User: The target is a DUF1488 domain-containing protein from Bradyrhizobium.

Target sequence: MLHSIKTTRFNVTVRRIATGCDFHISLFARDEATACERAKDRARFAEGISRAKLATLEANGIAVFRVVSSGISPDQSRPVGKAPRPLAFPPLN

Starting antibody Fv, numbered sequentially along each chain: VH: QVQLVQSGAEVKKPGASVKVSCKASGYTFTSGSINWVRQAPRQGLEWMGMIAIRFNVIRYAQKFKDRVTMTRDTSTSTVYMELSSLRSEDTAVYYCARLNEENRDLGFDYWGQGTLVTVSS VL: DIVMTQTPLSLSVTPGQPASISCRSSESVLDDKGKTKLYWYLHKPGQPPQLLIYLASNRFSGVPDRFSGSGSGTDFTLKISRVEAEDVGVYYCMQNHKSPPTFGGGTKVEIK

Co-folded model of the target and the binder:
């Protein structure tokens, strides 16, 4: 890539469908669709669900997470110090 | 040695807000989550919500979702819990507790000393 | 929410004698990896809660071996083989299998 991809901070609310519990996630992404997919993956990680397990549940017709709302955050500030970069999510331990 | 140090006791009137801090030390701050648990007089322990530090993932208990805000400051290794629209029923000791994201088997392994919040007219 | 029920509500124990505390969950706390997400805490007067037992039966670091946890499924027990004065406080079980984590109502242990 010749230039850095511009990112915007999004606020995404993800719901665990089975429990109705909401996860509030703020992250930088290149667009809203990417923000929503990455937010669902962060909620998955927070619940201790492996990507393989999630894929199996979804293949069996079990919806696990739903995006309830998303949008551009009014706060575009970055943390003091080194800004995080989009990287592969850590494996589920 | 893992330590969680909370801000001091607070006295509030109904309708006010309170913001309790929890400063972490002795471990890699981003490797954990901070959970908030309260205990009202003559009652048991009640989970209020959590913030997973690395990815800033926040979850609130349904009972508190409209009145609680949790934030983090990674530069000071500090988590904040703010409870708004206080009622006398919110009089409690508020604890922060760590969950180690690298070893979730331990549950809430280290707790802060607690912060008494008294709500009285 | 998973309801955690502890019995008894209180115990008065002669020093050096055993004590046993029961915790029952309204549904299984065994996860899909075979881990029983059941925890025991001691809340001593004037101190934060402290972890005693994790995953139903494992002692946390620094916890004396007079404390032991057992049980599976929905029925769990904490045993103290010889109660000492420093063991006074309120004991709580907690599940962390399903959100929200929930606590038992507590069992107060006192010395006679």
């Amino acid at each position: 890539m010749l230039h850095s991809i511009k990112t915007t901070r999004f606020n995404v609310t993800v719901r665990r469908i089975a429990t109705g519990c909401d996860f509030h996630i703020s992250l930088f992404a290149r667009d809203e669709a990417t923000a929503c997919e990455r937010a669902k993956d962060r909620a998955r990680f927070a619940e201790g669900i492996s990507r393989a397990k999630l894929a199996t549940l979804e293949a069996n017709g079990i919806a696990v997470f739903r995006v309830v709302s998303s949008g551009i955050s009014p706060d575009q500030s970055r943390p003091v110090g080194k800004a995080p970069r989009p990287l592969a999510f850590p494996p589920l331990n | 040695q893992v330590q969680l140090v909370q801000s001091g006791a607070e006295v509030k009137k109904p309708g006010a807000s309170v913001k309790v801090s929890c400063k972490a030390s002795g471990y890699t701050f981003t490797s954990g989550s901070i959970n908030w648990v309260r205990q009202a007089p003559r009652q048991g322990l009640e989970w209020m919500g959590m913030i997973a530090i690395r990815f800033n993932v926040i979850r609130y208990a349904q009972k508190f979702k409209d009145r609680v805000t949790m934030t983090r400051d990674t530069s000071t290794s500090t988590v904040y819990m703010e409870l708004s629209s206080l009622r006398s029923e919110d009089t409690a000791v508020y604890y922060c507790a760590r969950l180690n994201e690298e070893n979730r088997d331990l549950g809430f392994d280290y707790w802060g000393q607690g912060t008494l919040v008294t709500v009285s007219s | 929410d998973i309801v955690m029920t502890q019995t008894p509500l209180s115990l008065s124990v002669t020093p050096g004698q055993p004590a046993s505390i029961s915790c029952r969950s309204s549904e299984s706390v065994l996860d899909d990896k075979g881990k029983t997400k059941l925890y025991w805490y001691l809340h001593k007067p004037g101190q934060p809660p402290q972890l005693l037992i994790y995953l139903a039966s494992n002692r946390f670091s620094g916890v004396p071996d007079r404390f032991s946890g057992s049980g599976s499924g929905t029925d769990f027990t904490l045993k103290i083989s010889r109660v000492e004065a420093e063991d006074v406080g309120v004991y709580y079980c907690m599940q962390n299998h399903k959100s929200p984590p929930t606590f038992g109502g507590g069992t107060k242990v006192e010395i006679k």

Model: Every structure and binding outcome here is computed rather than measured.

User: With H: and L: marking the binder's heavy and light chains, and target residues unprefixed, does H:V57F undermine the starting design, our first reference?

Model: Yes, predicted binding weakens. In CDR-H2, H:V57 nestles against F23, I25 and R42. With phenylalanine there is no reliable placement on the target, which suggests the space suits a compact hydrophobic side chain better than a ring.

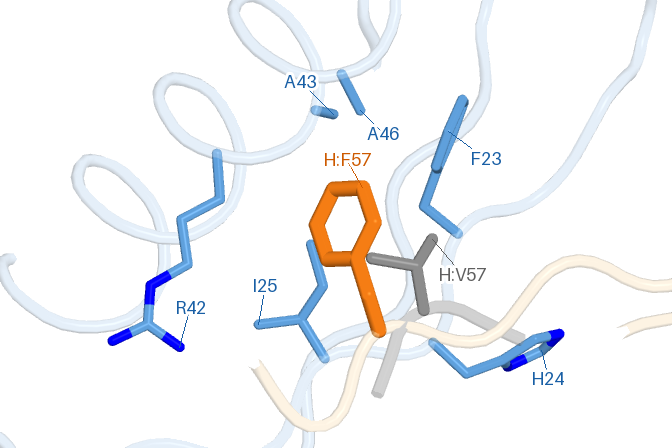
H:V57F beside F23, I25 and R42, with the old side chain gray, the new one orange and target residues blue. Dashes in these pictures mark polar contacts in a single prediction; the text goes by what most predictions agree on, which may be fewer bonds.

User: Does L:K33W bind more tightly or more loosely than the reference?

Model: Neither; it is predicted to bind about as well. L:K33 in CDR-L1 only grazes G48, whereas tryptophan lies against G48, I49 and S50. H:R54 also reaches P84 and R85, but these extra contacts bring no clear benefit, so lysine stays.

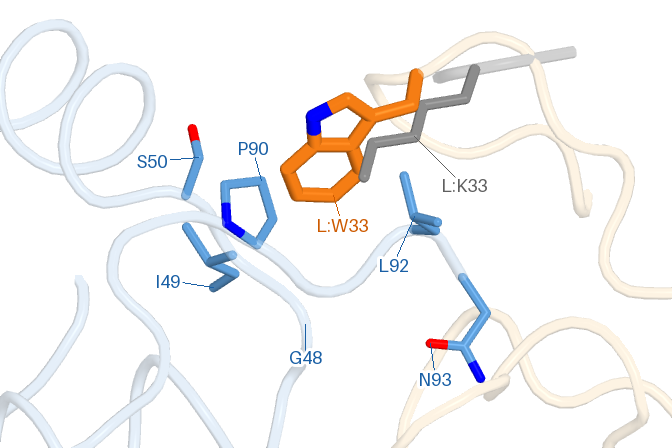
L:K33W beside G48, I49 and S50.

User: Is H:R54I+H:I58S+H:R59D+H:E102K bad news for binding?

Model: Yes, predicted binding suffers, and the pose becomes uncertain. H:R54 and H:E102 have no steady contacts in the reference, but H:I58 pairs backbones with H24, and H:R59 rests on C21 and F23 while forming a salt bridge with E47. Aspartate could repel E47, though that substitution is not isolated.

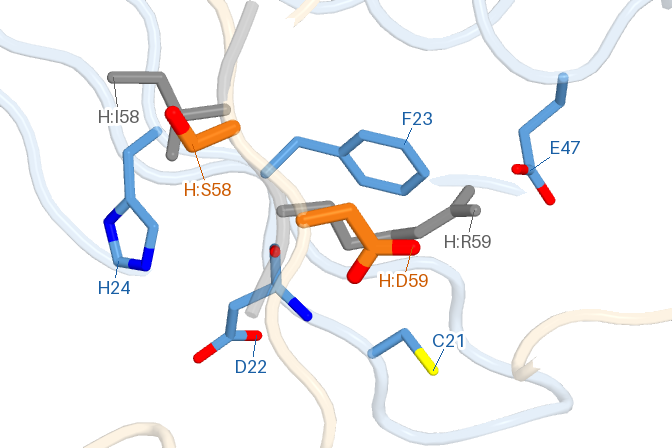
H:R59D+H:I58S laid onto the reference pose, near C21, F23, H24 and E47.

User: Would H:N103Q make the antibody bind any differently?

Model: Yes, more strongly in the prediction, and this design becomes the reference. Glutamine lengthens this CDR-H3 side chain by one carbon and keeps the amide. Neither residue touches the target steadily, so the contacts do not explain the gain.

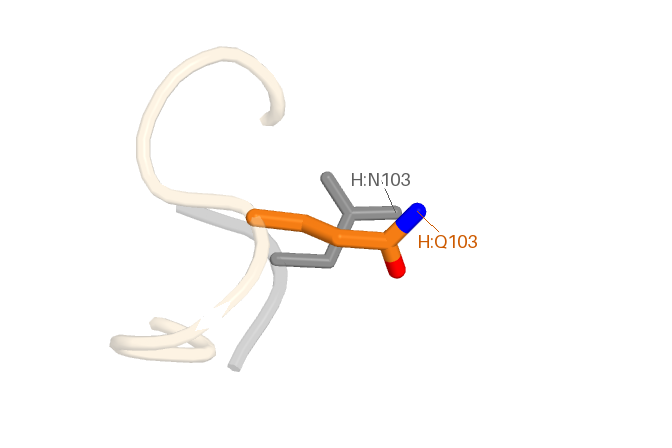
H:N103Q, with no target residue close enough to draw.

User: Does H:R54L+H:V57Y+H:R59W+L:K33Q undermine what the reference does well?

Model: Yes, predicted binding falls sharply, with no dependable pose. In the reference, H:R54 touches L87, H:V57 fits against F23, I25, R42 and A46, H:R59 pairs with E47, and L:K33 is peripheral. Crowding by the new rings and loss of the salt bridge are plausible causes.

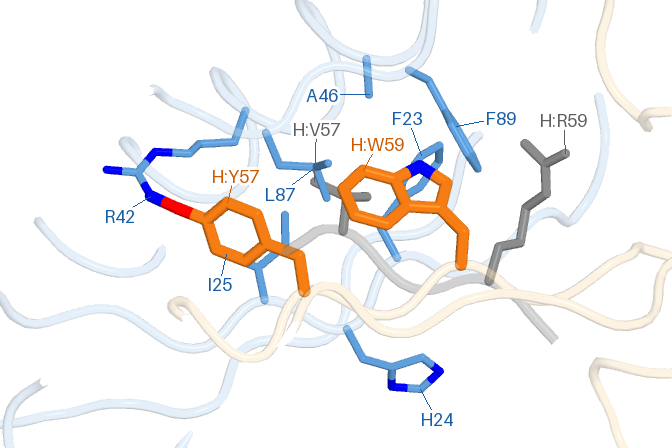
H:V57Y+H:R59W near F23, H24, I25, R42 and A46.

User: Is binding tighter or looser with H:R54M+H:F55I+H:R104F+L:K33L?

Model: Much looser, as modelled, and the placement is unresolved. The reference's H:F55 lies against R42, F45, P86 and F89, while H:R104 hydrogen-bonds to the F45 and A46 backbone. Isoleucine lacks that broad ring, and phenylalanine's side chain cannot donate those bonds. Either may matter more than the lighter contacts of H:R54 and L:K33.

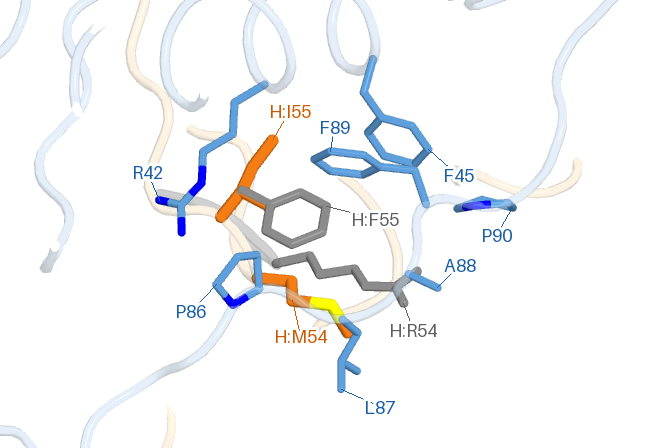
H:F55I+H:R54M laid onto the reference pose, near R42, F45, P86, L87 and F89.

User: Real talk, is H:R54F+H:I58Y bad news?

Model: Yes, predicted binding suffers badly, and no trustworthy pose emerges. The replaced residues contact L87 and the H24 backbone, respectively. Tyrosine could still make a backbone bond, so the rings may instead disturb how CDR-H2 sits; their effects cannot be separated.

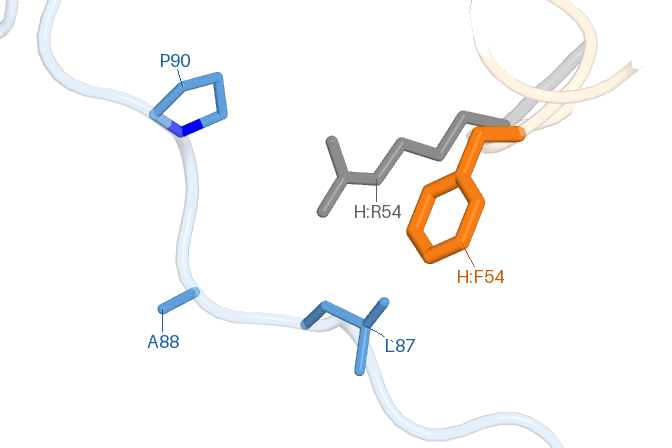
H:R54F laid onto the reference pose, near L87, A88 and P90.

User: Would H:A52L+L:D31N change how the antibody binds?

Model: Yes, it is predicted to bind far more strongly, and this becomes the reference. H:A52 in CDR-H2 has no steady contact, but leucine reaches the hydrophobic F45 and A46. Neither L:D31 nor L:N31 engages the target steadily, so leucine is the likelier contributor, though it is not tested alone. The gain comes despite H:V57 losing A46 and H:R104 losing A46 and G48.

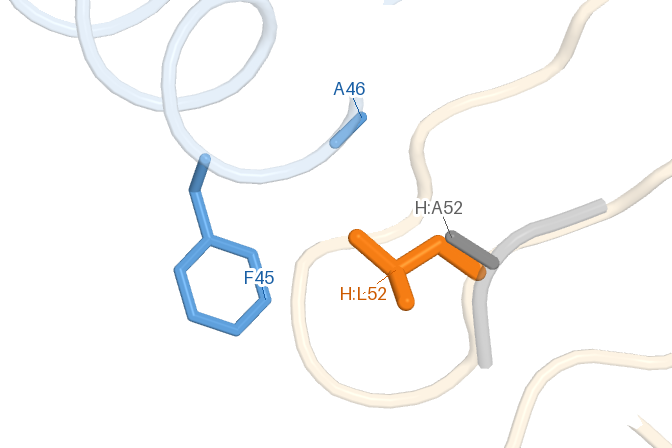
H:A52L beside F45 and A46.

User: Does H:V57F undermine this new reference?

Model: Yes, severely, according to the prediction. Valine still sits against F23, I25 and R42, and phenylalanine again leaves the pose unsettled. Seeing this in both backgrounds strengthens the inference that room here is limited.

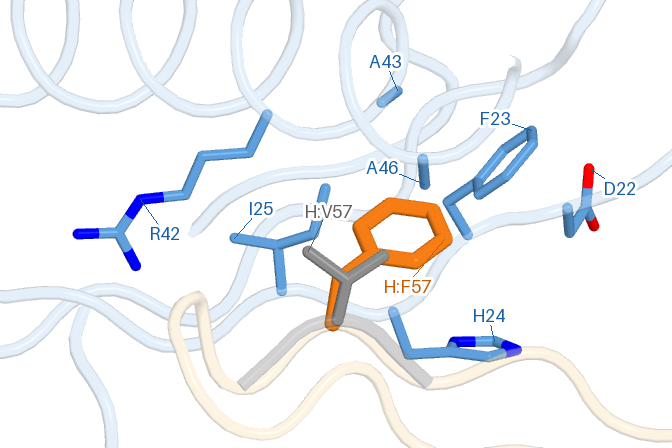
H:V57F laid onto the reference pose, near F23, I25 and R42.

User: Does H:N56Y tighten or loosen binding?

Model: Neither; predicted binding is about level, so the reference stands. H:N56 in CDR-H2 only brushes H24, I25 and S26. Tyrosine leans on R9 and S26 and pairs backbones with S26, yet this closer fit to the target's strand gives no clear advantage alone.

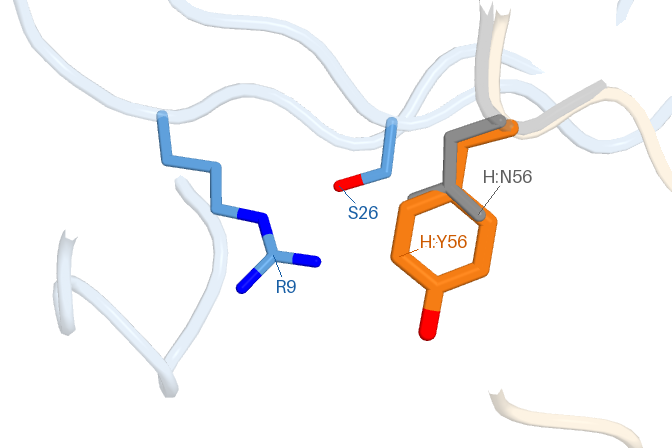
H:N56Y beside R9 and S26.

User: Is H:R59Y+H:R104S bad news for binding?

Model: Yes, computed binding drops steeply, with no reliable arrangement. In this reference H:R59 rests on C21 and F23, and H:R104 bonds to the F45 backbone. Arginine's reach and charge may matter at either site, but the pair does not reveal which.

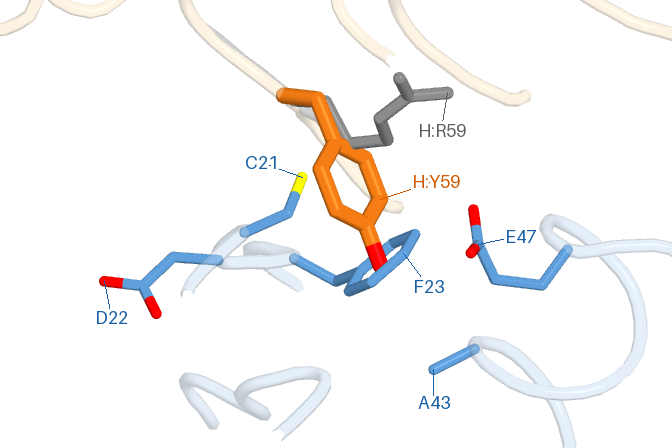
H:R59Y laid onto the reference pose, near C21, F23 and E47.

User: Would L:K33R bind any differently from the reference?

Model: No, essentially no differently in the prediction. Lysine hydrogen-bonds to the G48 backbone, while arginine bonds to the backbone of L92 and N93 and lies against them. One set of contacts seems to substitute for the other, and lysine stays.

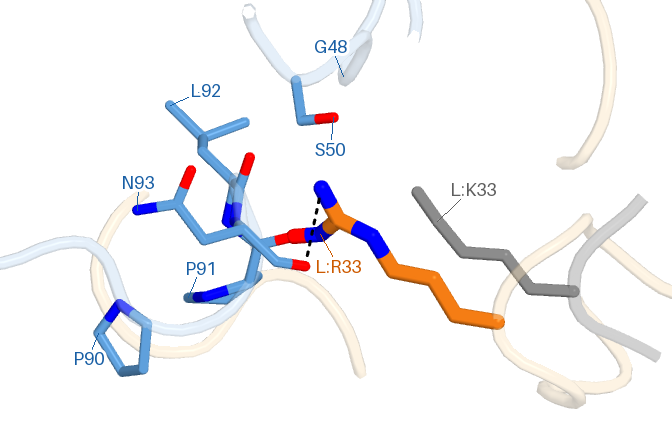
L:K33R near G48, L92 and N93.

User: Does H:R54Y+H:N56Y+H:E101Y+H:Q103N undermine the reference?

Model: No, it builds on it, with stronger predicted binding, and becomes the reference. H:Y54 trades arginine's L87 contact for R85, P86 and F89, and H:Y56 pairs backbones with S26. In CDR-H3, where H:E101 has no steady partner, H:Y101 meets F45, A46 and F89 and bonds to the A46 backbone. The restored H:N103 remains unengaged.

Elsewhere, H:S31 gains P86, H:L52 gains F89 and H:F55 gains P90. The rings plausibly suit the nonpolar surface spanning the target's helix and C-terminal loop, but no single substitution can take the credit.

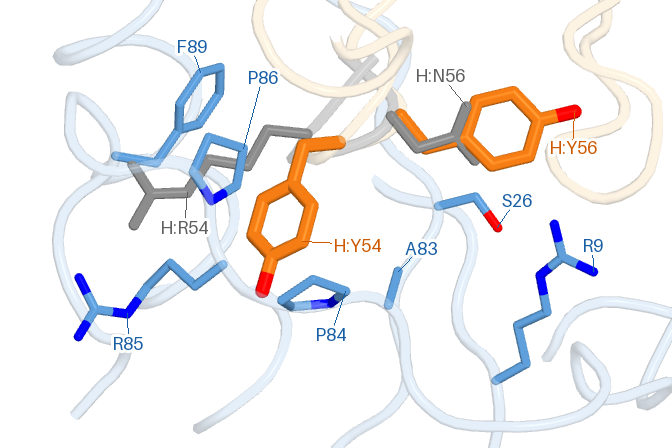
H:R54Y+H:N56Y near R9, S26, R85, P86 and F89.

User: Does H:Y54Q+L:D32E bind more tightly or more loosely?

Model: More loosely, as predicted. Glutamine gives up the ring's hold on R85, P86 and F89, while H:S31 loses P86, and H:L52 and H:F55 lose F89. L:E32 preserves the salt bridge from L:D32 to K53, which points toward the missing ring as the cause.

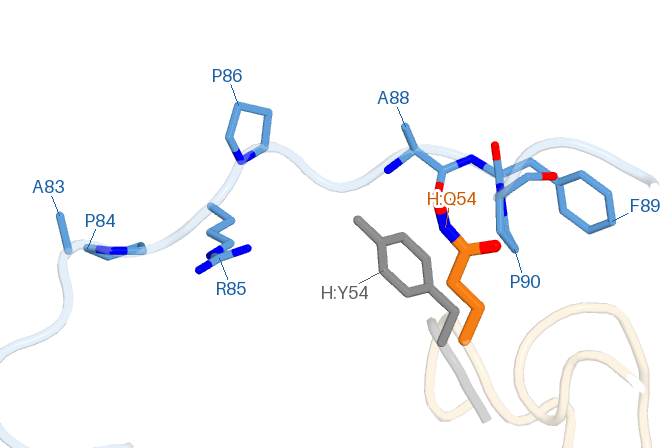
H:Y54Q near R85, P86 and F89.

User: Real talk, does H:Y54Q+H:Y56N+H:E102T+L:D32S hurt?

Model: Yes, predicted binding suffers greatly. This time H:Q54 does contact P86, L87 and F89, but H:N56 loses the S26 backbone pairing. H:T102 touches F89 in place of glutamate's bonds to the L87 and A88 backbone, and L:S32 reduces the K53 salt bridge to a hydrogen bond. These losses probably add up.

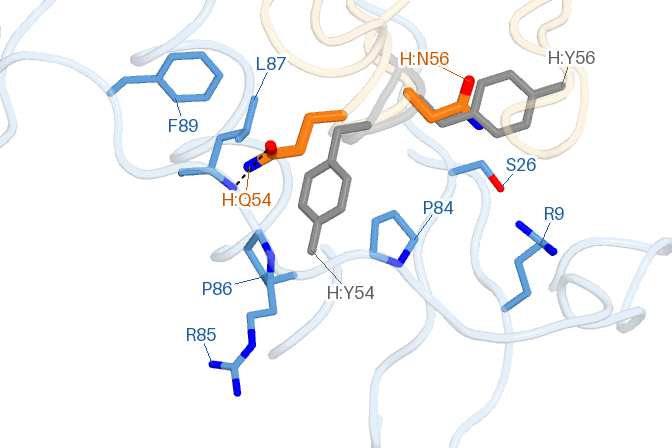
H:Y54Q+H:Y56N near S26, P86, L87 and F89.

User: Would H:L52V+H:Y101E+L:K33D+L:K37Y leave binding any different?

Model: Yes, it is expected to be weaker. H:V52 and H:E101 keep F89 but both lose F45 and A46, plausibly because valine is too short and glutamate too polar for that patch. L:D33 loses the G48 bond, and neither L:K37 nor L:Y37 makes steady contact.

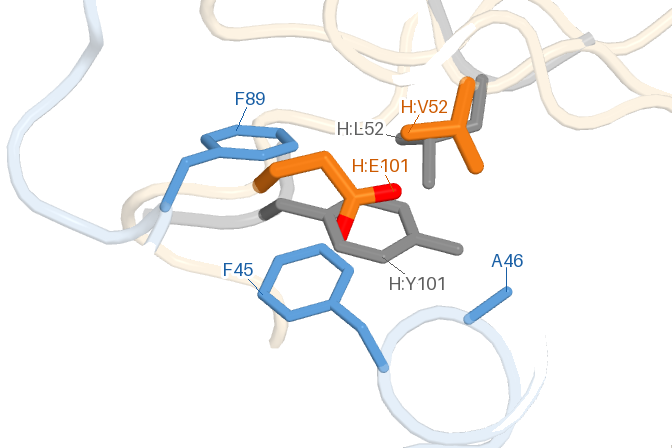
H:Y101E+H:L52V near F45, A46 and F89.

User: Does H:F55G+H:Y56F+H:Y101F+L:K33G undermine the reference?

Model: Yes, modelled binding declines. H:G55 keeps the backbone bond to R42 but sheds the ring's packing against R42, F45, F89 and P90. H:F56 and H:F101 keep their packing without the bonds to S26 and A46, and L:G33 loses G48. Lost surface and lost hydrogen bonds could both contribute.

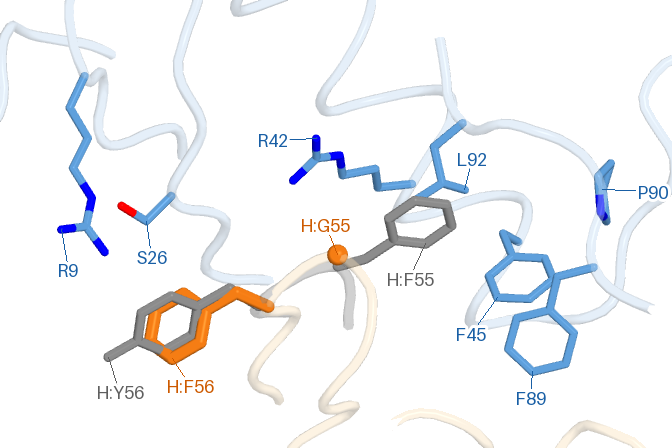
H:F55G+H:Y56F near S26, R42, F45, F89 and P90.

User: Is binding tighter or looser with H:Y54F?

Model: Neither; it is predicted to bind about as well, so tyrosine stays. Phenylalanine covers the same R85, P86 and F89, suggesting that the hydroxyl is dispensable. H:R72 also comes near the like-charged R9, with no evident net cost.

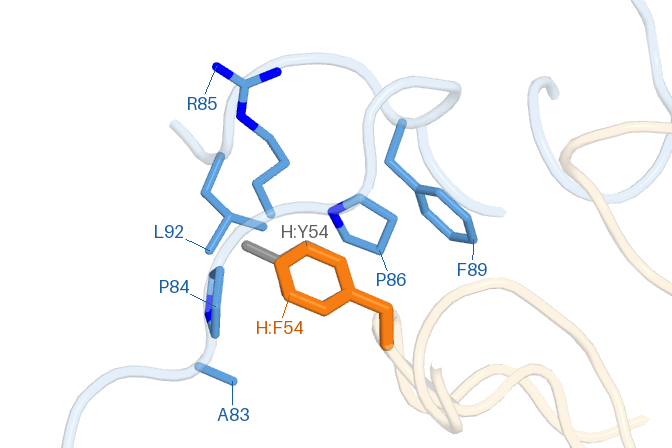
H:Y54F beside R85, P86 and F89.

User: Which design is best overall, and what does this target want from a binder?

Model: The best carries H:A52L+H:R54Y+H:N56Y+H:E101Y+L:D31N. It has a confidently modelled interface and is predicted to bind far better than the start.

Its sequence: VH: QVQLVQSGAEVKKPGASVKVSCKASGYTFTSGSINWVRQAPRQGLEWMGMILIYFYVIRYAQKFKDRVTMTRDTSTSTVYMELSSLRSEDTAVYYCARLNYENRDLGFDYWGQGTLVTVSS VL: DIVMTQTPLSLSVTPGQPASISCRSSESVLNDKGKTKLYWYLHKPGQPPQLLIYLASNRFSGVPDRFSGSGSGTDFTLKISRVEAEDVGVYYCMQNHKSPPTFGGGTKVEIK

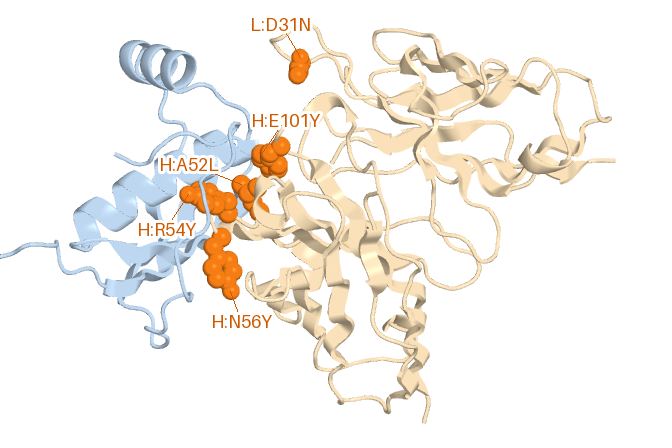
The whole final complex, with the target pale blue, the binder pale orange and side chains that differ from the start as orange spheres.

The predictions favor hydrophobic cover over F45, A46 and F89, supplied by H:L52, H:F55 and H:Y101, with tyrosine or phenylalanine at H:54 against R85 and P86. Along the target's strand, they favor backbone pairing from H:Y56 to S26 and from H:I58 to H24, with compact H:V57 between them.

Around that core, the favored design pairs H:R59 with E47 and L:D32 with K53 by charge, while H:E102 and H:R104 hydrogen-bond to the target's backbone. L:K33 is more tolerant, accepting tryptophan or arginine.

The clearest thing to avoid is a bulky ring at H:57. Combined substitutions also argue, less directly, against shrinking the hydrophobic core, replacing H:I58, or removing the arginines at H:59 and H:104. Extra contacts at the rim do not by themselves ensure better predicted binding.